Student: What does the starting design look like on its target, thiopurine S-methyltransferase from Bordetella petrii?

The target sequence is: MDAEFWLERWRDGRTHFHQQRVTPLLAKYWPTLQLPPGCRVLVPLCGKTLDMVWLAQQGHQVLGVELSSLAVEQFFAENGLQATVREAGPGTYYSAGDISIYCGDIFDLGADVLGDCVGAFDRAALVALPAAMRPRYARHVYGQLSAAYRGLLITLDYDQSQMDGPPFSVRDDEVQAIYAGHSEAVLIDRRDILSKEPKFAERGLTQLDTLVYRLQRQG

The starting minibinder, 69 residues long, is: MVERLKRKIDENAGKMSISEYFIFSFGYEFLKNNPDPSEEEYLEFVKELAKEFGMSEDTVKKKLREFMQ

The predicted pose of the binder on its target:
Amino acid sequence: MDAEFWLERWRDGRTHFHQQRVTPLLAKYWPTLQLPPGCRVLVPLCGKTLDMVWLAQQGHQVLGVELSSLAVEQFFAENGLQATVREAGPGTYYSAGDISIYCGDIFDLGADVLGDCVGAFDRAALVALPAAMRPRYARHVYGQLSAAYRGLLITLDYDQSQMDGPPFSVRDDEVQAIYAGHSEAVLIDRRDILSKEPKFAERGLTQLDTLVYRLQRQG
Amino acid sequence: MVERLKRKIDENAGKMSISEYFIFSFGYEFLKNNPDPSEEEYLEFVKELAKEFGMSEDTVKKKLREFMQ
């Protein structure tokens, strides 16, 4: 079997939530965070998402984090941006204008970088990780953000027995458990999206909600 | 055999880096769908995985060998 074929299928599954447009829920709820103008915003496992472009257009300094150098290079090329490249320990920064992407593992970033982030938008990271990793991921990333951070988290709610992840189902009870002790997670929207996601229905899902959370440091 | 590798991922995911988790998950899926790969098929898989993550082929081979033990 052709290895390129396997990578394409894996990429398709992992980019299943990559849209050719800005995430509508981002545009709807981001203003309600009332973040300071010009603040730095983290987008973990950002891939090629146009959400980063939208966030920069809102006046933010965007820090994306992505493992795939191919995805990072495609992001800048497809958006007509010429990135400067800087090696930084085990990873590499690609930067153009108000967007920087650290190409590397987010576990390699510490408080010296993450502590400057006052905003966060997580649509693709938490749901990409296996259940055993999620608490450590959240503590590492969100526990090291600015004390004044506010963020949006988008997860999925479906019967995990009906479909293998990724993307995984991360229901409200798990979100509350993951963030307890360092962040407050307030469920602000729940939407039935099954009719809008035919690939998931074809794989046997009978229910699929998207959940939207507002996050902030626990007071 | 392949089930052993899946269990190894599941049992160790909590302490893996994200890059390790993705590389090992790719390795598992490759072997699941190619249970007796030729050396050429395996090396092409390693090459494509290394290209995806901007890593050397030797690094990918070393990680996969340790995973598959």

Tutor: All structures and outcomes here are computational predictions, judged at the binding interface rather than measured. The binder's second helix lays I18 against target L67, F107 and L129, Y21 against target P130 and M133, F22 against target W10 and L67, and F26 against target L7 and W10. On the third helix, F53 also meets target W10 and L67, while E52 forms a salt bridge with target R11 and hydrogen bonds with target S68 and S69. Backbone hydrogen bonds link binder G14 and M16 to target R136, and binder I18 and S19 to target D105.

Student: Taking the best design so far as the reference, what does changing the binder by N33->L + N34->V + E44->M do?

Tutor: Predicted binding is about the same, so the start remains the reference. L33 keeps target W6 and adds M1, while V34 only grazes the target. M44 removes a negative charge near target D2 and rests on target A3 and L7. Binder F22 and F26 lose some packing, however, which may offset those gains.

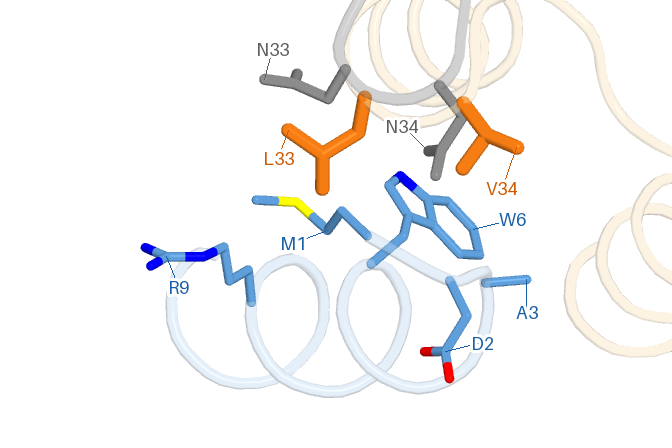
N33->L and N34->V near target M1 and W6, with old side chains gray, new ones orange and target residues blue. These views use one predicted model apiece and draw its polar contacts as dashes; the text goes by what most predictions agree on, which may be fewer bonds.

Student: What about Y21->R + F26->M + N33->D?

Tutor: Predicted binding is far weaker. The variant cannot be placed reliably, so there are no new contacts to interpret. Putting charges where the binder lay against target P130, M133 and W6 may be costly, but no single change can be blamed.

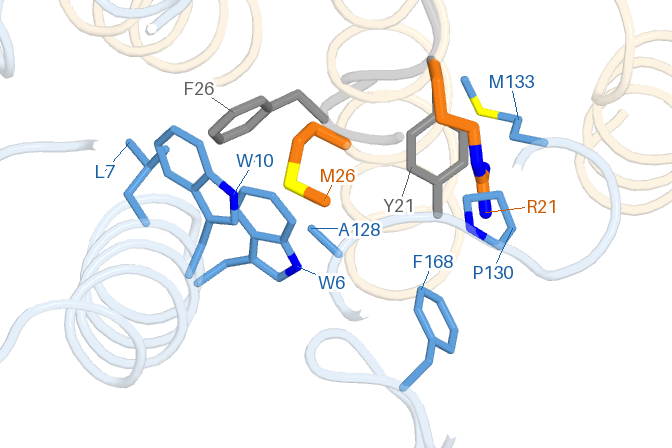
Y21->R and F26->M, shown with target L7, W10, P130 and M133.

Student: How does F22->M + F26->M + E48->Y fare?

Tutor: It comes out behind in the prediction. M22 keeps target W10 but loses L67, and M26 shifts from target W10 toward A3 and W6. Y48 adds packing on target E4 and L7. Binder F53 also leaves target W10, so a looser hydrophobic cluster is a plausible cause.

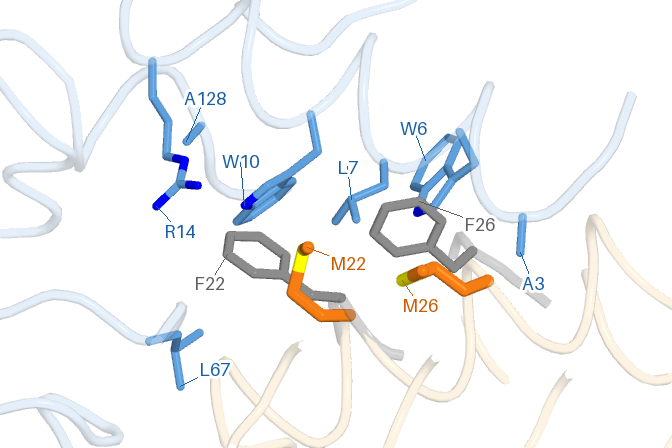
F22->M and F26->M beside target W6, L7, W10 and L67.

Student: And S19->T + F26->M + N34->M?

Tutor: This is a better predicted binder and becomes the reference. T19 keeps the backbone hydrogen bond to target D105 and adds another hydrogen bond to it. M26 covers target L7 and W10 as phenylalanine did, and M34, in a loop, settles against target M1. Any of these could contribute.

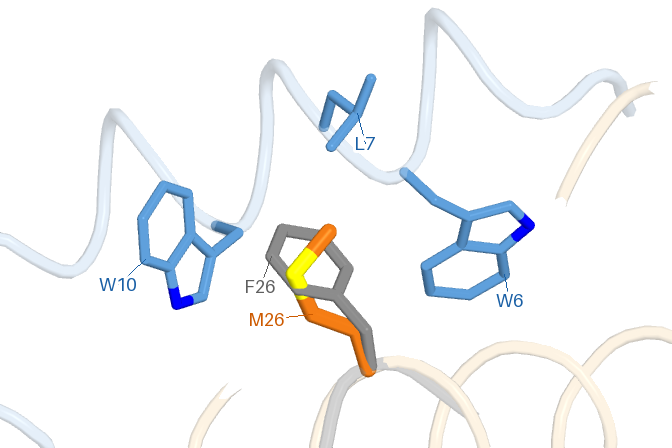
F26->M beside target W6, L7 and W10.

Student: What comes of G14->A + I23->L + M26->L + E48->K?

Tutor: Predicted binding is slightly stronger, and these changes carry forward. Binder E48 sat near the like charge of target E4, where K48 now makes a salt bridge. The added methyl of A14, in the first helix, meets target A132. L26 retains target L7 and W10, and position 23 has no consistent contact with the target.

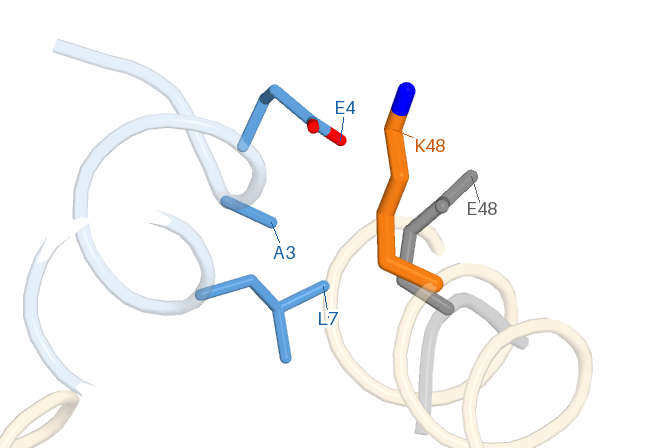
E48->K beside target A3, E4 and L7.

Student: What happens with K15->W + T19->I + E52->Q?

Tutor: The combination is computed to be unfavorable. Neutral Q52 keeps the hydrogen bonds around target S68 but loses the salt bridge to target R11 and packing on L7 and W10. I19 touches target L67 but has no hydroxyl to offer D105, and W15 stays peripheral. The lost polar contacts may explain the decline.

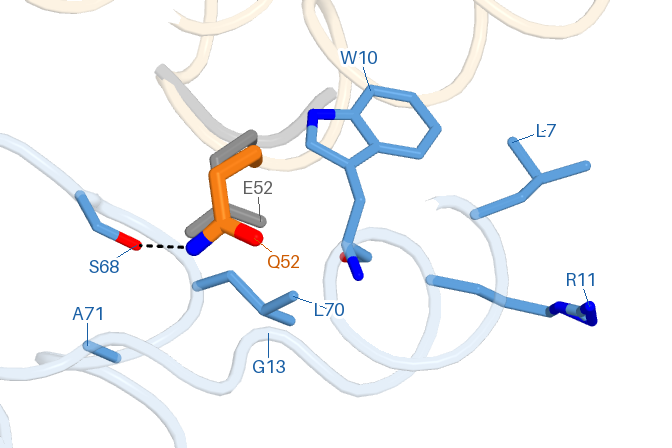
E52->Q among target L7, W10, R11 and S68.

Student: How about I18->V + L26->M + N33->L + F53->Y?

Tutor: It is level with the reference in the prediction and is not kept. The shorter V18 loses target L67 but holds F107 and L129. Y53 trades target W10 for S68, L33 adds target R9, and M26 keeps the same partners. Small gains and losses may cancel.

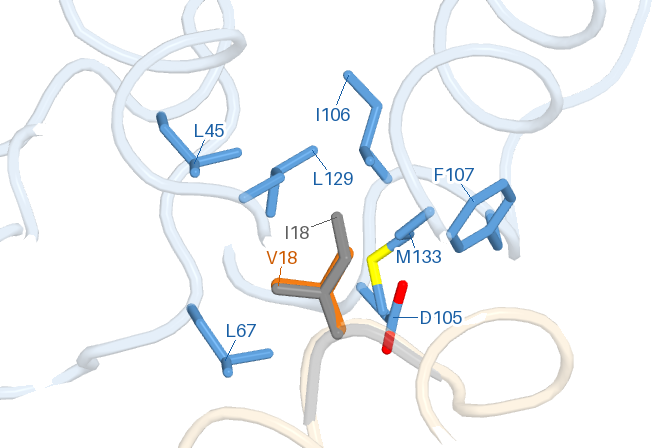
I18->V among target L67, D105, F107 and L129.

Student: What does A14->G + T19->S + K48->E do?

Tutor: Predicted binding hardly moves, and the reference stays. Restoring these starting residues removes the packing on target A132, the extra hydrogen bond to target D105 and the salt bridge to target E4. Those contacts therefore seem dispensable, though new packing, including binder F30 on target A3, may compensate.

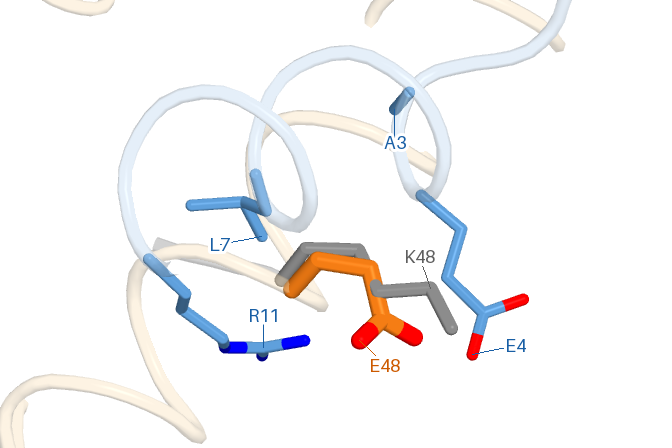
K48->E beside target E4, L7 and R11.

Student: And A14->E + N33->K + K48->R?

Tutor: The set is computed to be neutral. R48 preserves the salt bridge with target E4, as suits another positive side chain. E14 loses target A132, and K33 brings a like charge near target R9, without an evident net cost.

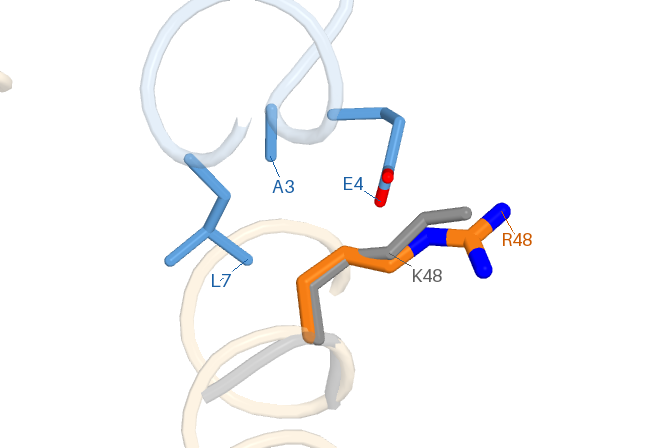
K48->R beside target A3, E4 and L7.

Student: Where does K15->G + N33->K + D36->N + K48->Y land?

Tutor: It roughly ties with the reference in the prediction. Y48 gives up the salt bridge to target E4, but lies against target L7, W10 and R11 and hydrogen bonds to that arginine, perhaps a fair exchange. K33 still meets target W6, while binder positions 15 and 36 make little or no contact.

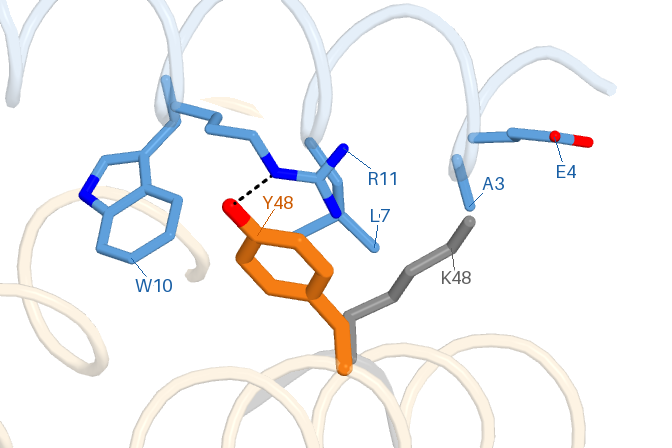
K48->Y among target E4, L7, W10 and R11.

Student: What about M16->Y + I18->N + Y21->F + F53->L?

Tutor: This is a far poorer predicted binder, with no trustworthy placement on the target. Binder I18 occupied the hydrophobic patch of target L67, F107 and L129, which polar asparagine should suit badly. That is only a suspicion, since the other changes also alter interface residues.

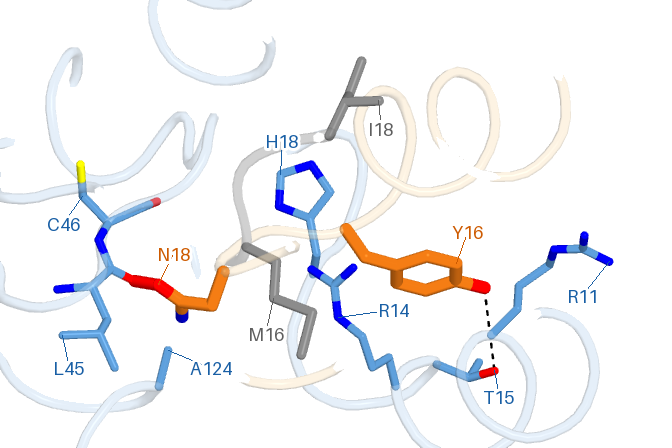
I18->N and M16->Y, with the old binder laid onto the new pose, near target R11, R14, H18 and L45.

Student: How does A14->L + I18->V + K51->N compare?

Tutor: It comes out behind in the prediction, and the contacts do not clearly say why. L14 and V18 keep their predecessors' partners, and position 51 remains marginal. Elsewhere, binder A13 loses target P130 and binder F22 loses target L45, but new hydrogen bonds appear. V18 was tolerated in an earlier variant, so it cannot simply take the blame.

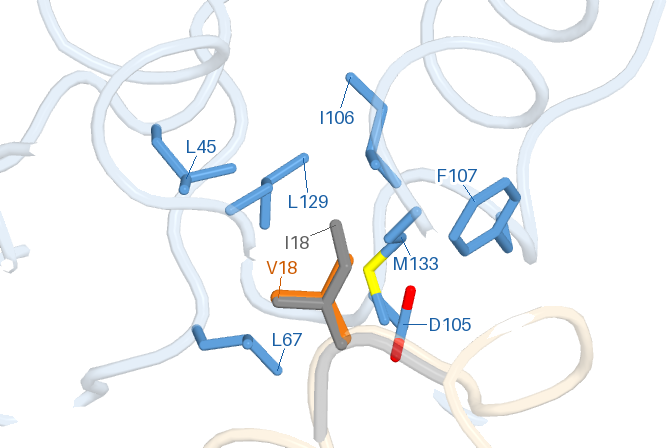
I18->V with target L45, L67, F107 and L129.

Student: What follows from K48->L + E52->V + M55->L?

Tutor: Predicted binding is essentially unchanged. V52 loses the salt bridge to target R11 and the side-chain hydrogen bond to target S68, but keeps the backbone bonds. L48 spreads over target W6, L7 and W10, and this hydrophobic cover may make up the difference. L55 stays off the interface.

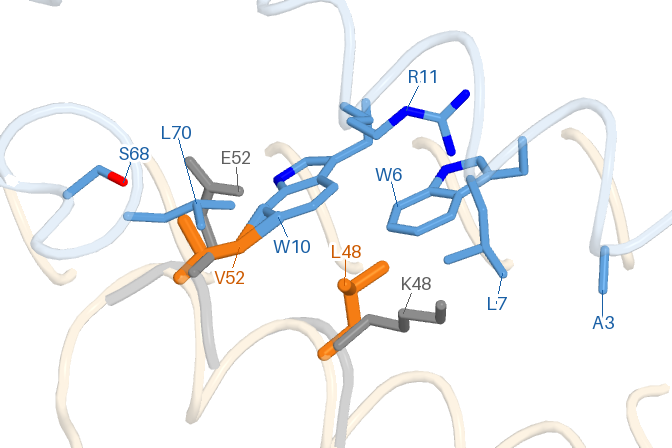
E52->V and K48->L among target W6, L7, W10, R11 and S68.

Student: And G27->L + M34->N + Q69->S?

Tutor: This variant comes out slightly ahead in the prediction and becomes the reference. The contacts offer no explanation: binder positions 27 and 69 have no lasting contact before or after, and N34 only brushes target M1 and W6. Leucine favors a helix more than glycine does, so L27 might steady the second helix.

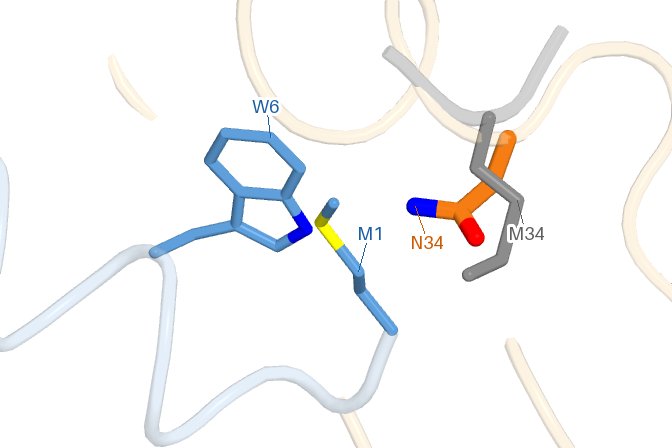
M34->N near target M1 and W6.

Student: What does A14->E + N33->S + N34->M + E52->V give?

Tutor: Predicted binding is weaker. V52 cannot reproduce glutamate's side-chain bonds to target R11 and S68. E14 loses target A132, S33 moves from target W6 to F5, and M34 finds no steady partner. The loss at position 52 may matter more without leucine at 48, though nothing isolates it.

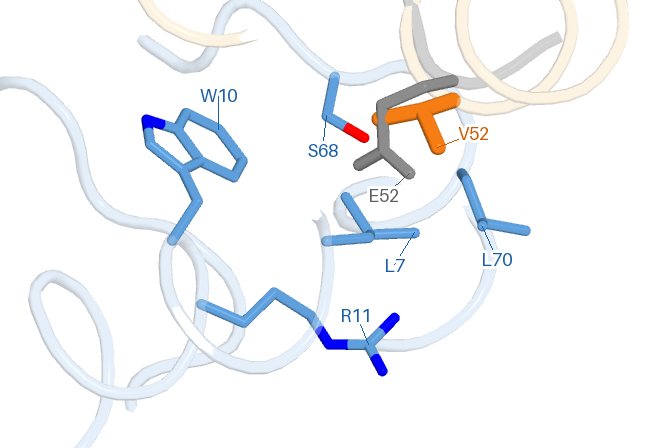
E52->V beside target L7, R11, S68 and L70.

Student: How about F22->M + L26->M + E52->V?

Tutor: It is a poorer predicted binder than the reference. M22 holds target W10 and L67 but loses R14, while M26 keeps target L7 and W10. The salt bridge to target R11 goes, and binder F53 loses target W10. Both variants containing M22 fall behind, suggesting that the flat aromatic ring fits this spot better.

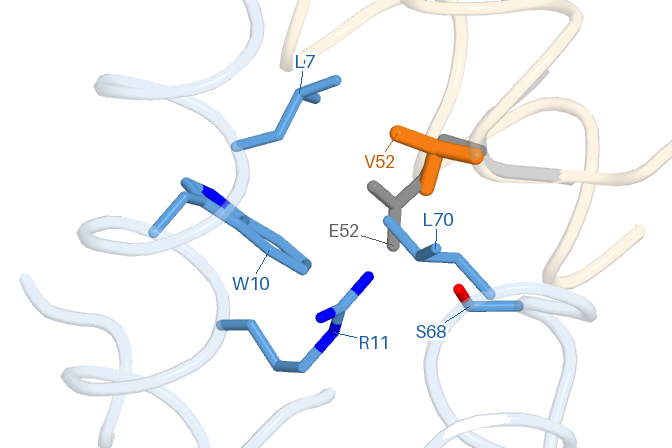
E52->V with target W10, R11 and S68.

Student: What happens with A14->E + K48->Y + E52->V?

Tutor: These changes are computed to be unfavorable together. E14 keeps its contacts here, but the salt bridges to target E4 and R11 both vanish, and Y48 rests only on target L7. Binder F22 also loses target W10 and R14. Each change has appeared in a neutral variant, so the cost probably depends on the combination.

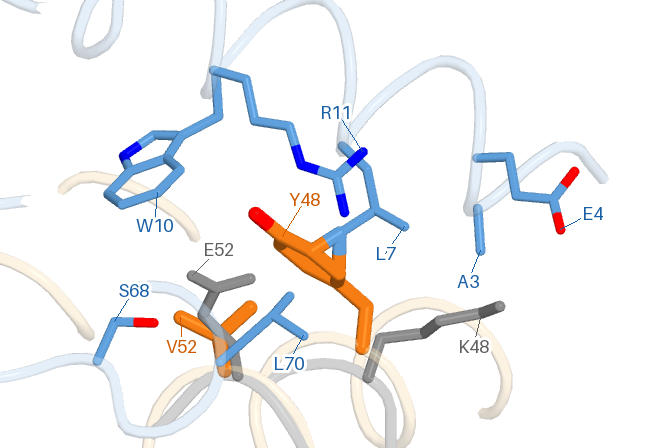
E52->V and K48->Y among target E4, L7, R11 and S68.

Student: Which design is best overall?

Tutor: It is the reference that gained G27->L + M34->N + Q69->S, and its predicted binding is far stronger than the starting design's, with a confidently modelled interface. Position 34 is back to asparagine, so the net changes are G14->A + S19->T + I23->L + F26->L + G27->L + E48->K + Q69->S.

Its sequence is: MVERLKRKIDENAAKMSITEYFLFSLLYEFLKNNPDPSEEEYLEFVKKLAKEFGMSEDTVKKKLREFMS

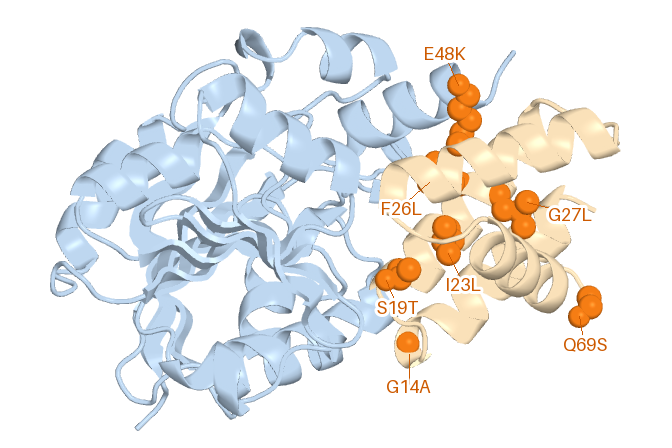
The whole final complex, with the target pale blue, the binder pale orange and side chains that differ from the start as orange spheres.

Student: So what does this target want from a binder?

Tutor: The predictions favor a hydrophobic face edged by polar anchors, although the grouped changes leave each position's role an inference. That face has binder I18 on target L67, F107 and L129, binder Y21 on target P130 and M133, and the rings of binder F22 and F53 on target W10 and L67. Binder position 26 accepts leucine or methionine against target L7 and W10.

Around it, they favor keeping the backbone hydrogen bonds to target D105, R136 and the stretch from S68 to L70, with glutamate at binder position 52 to reach target R11 and S68. Binder A14, T19 and K48 fit their surroundings but are replaceable, position 48 especially. Leucines at binder positions 23 and 27 accompany slight predicted gains without steadily touching the target.

The predictions argue against polar or charged replacements at binder positions 18 and 21, methionine at 22, and giving up binder E52 without compensating packing nearby.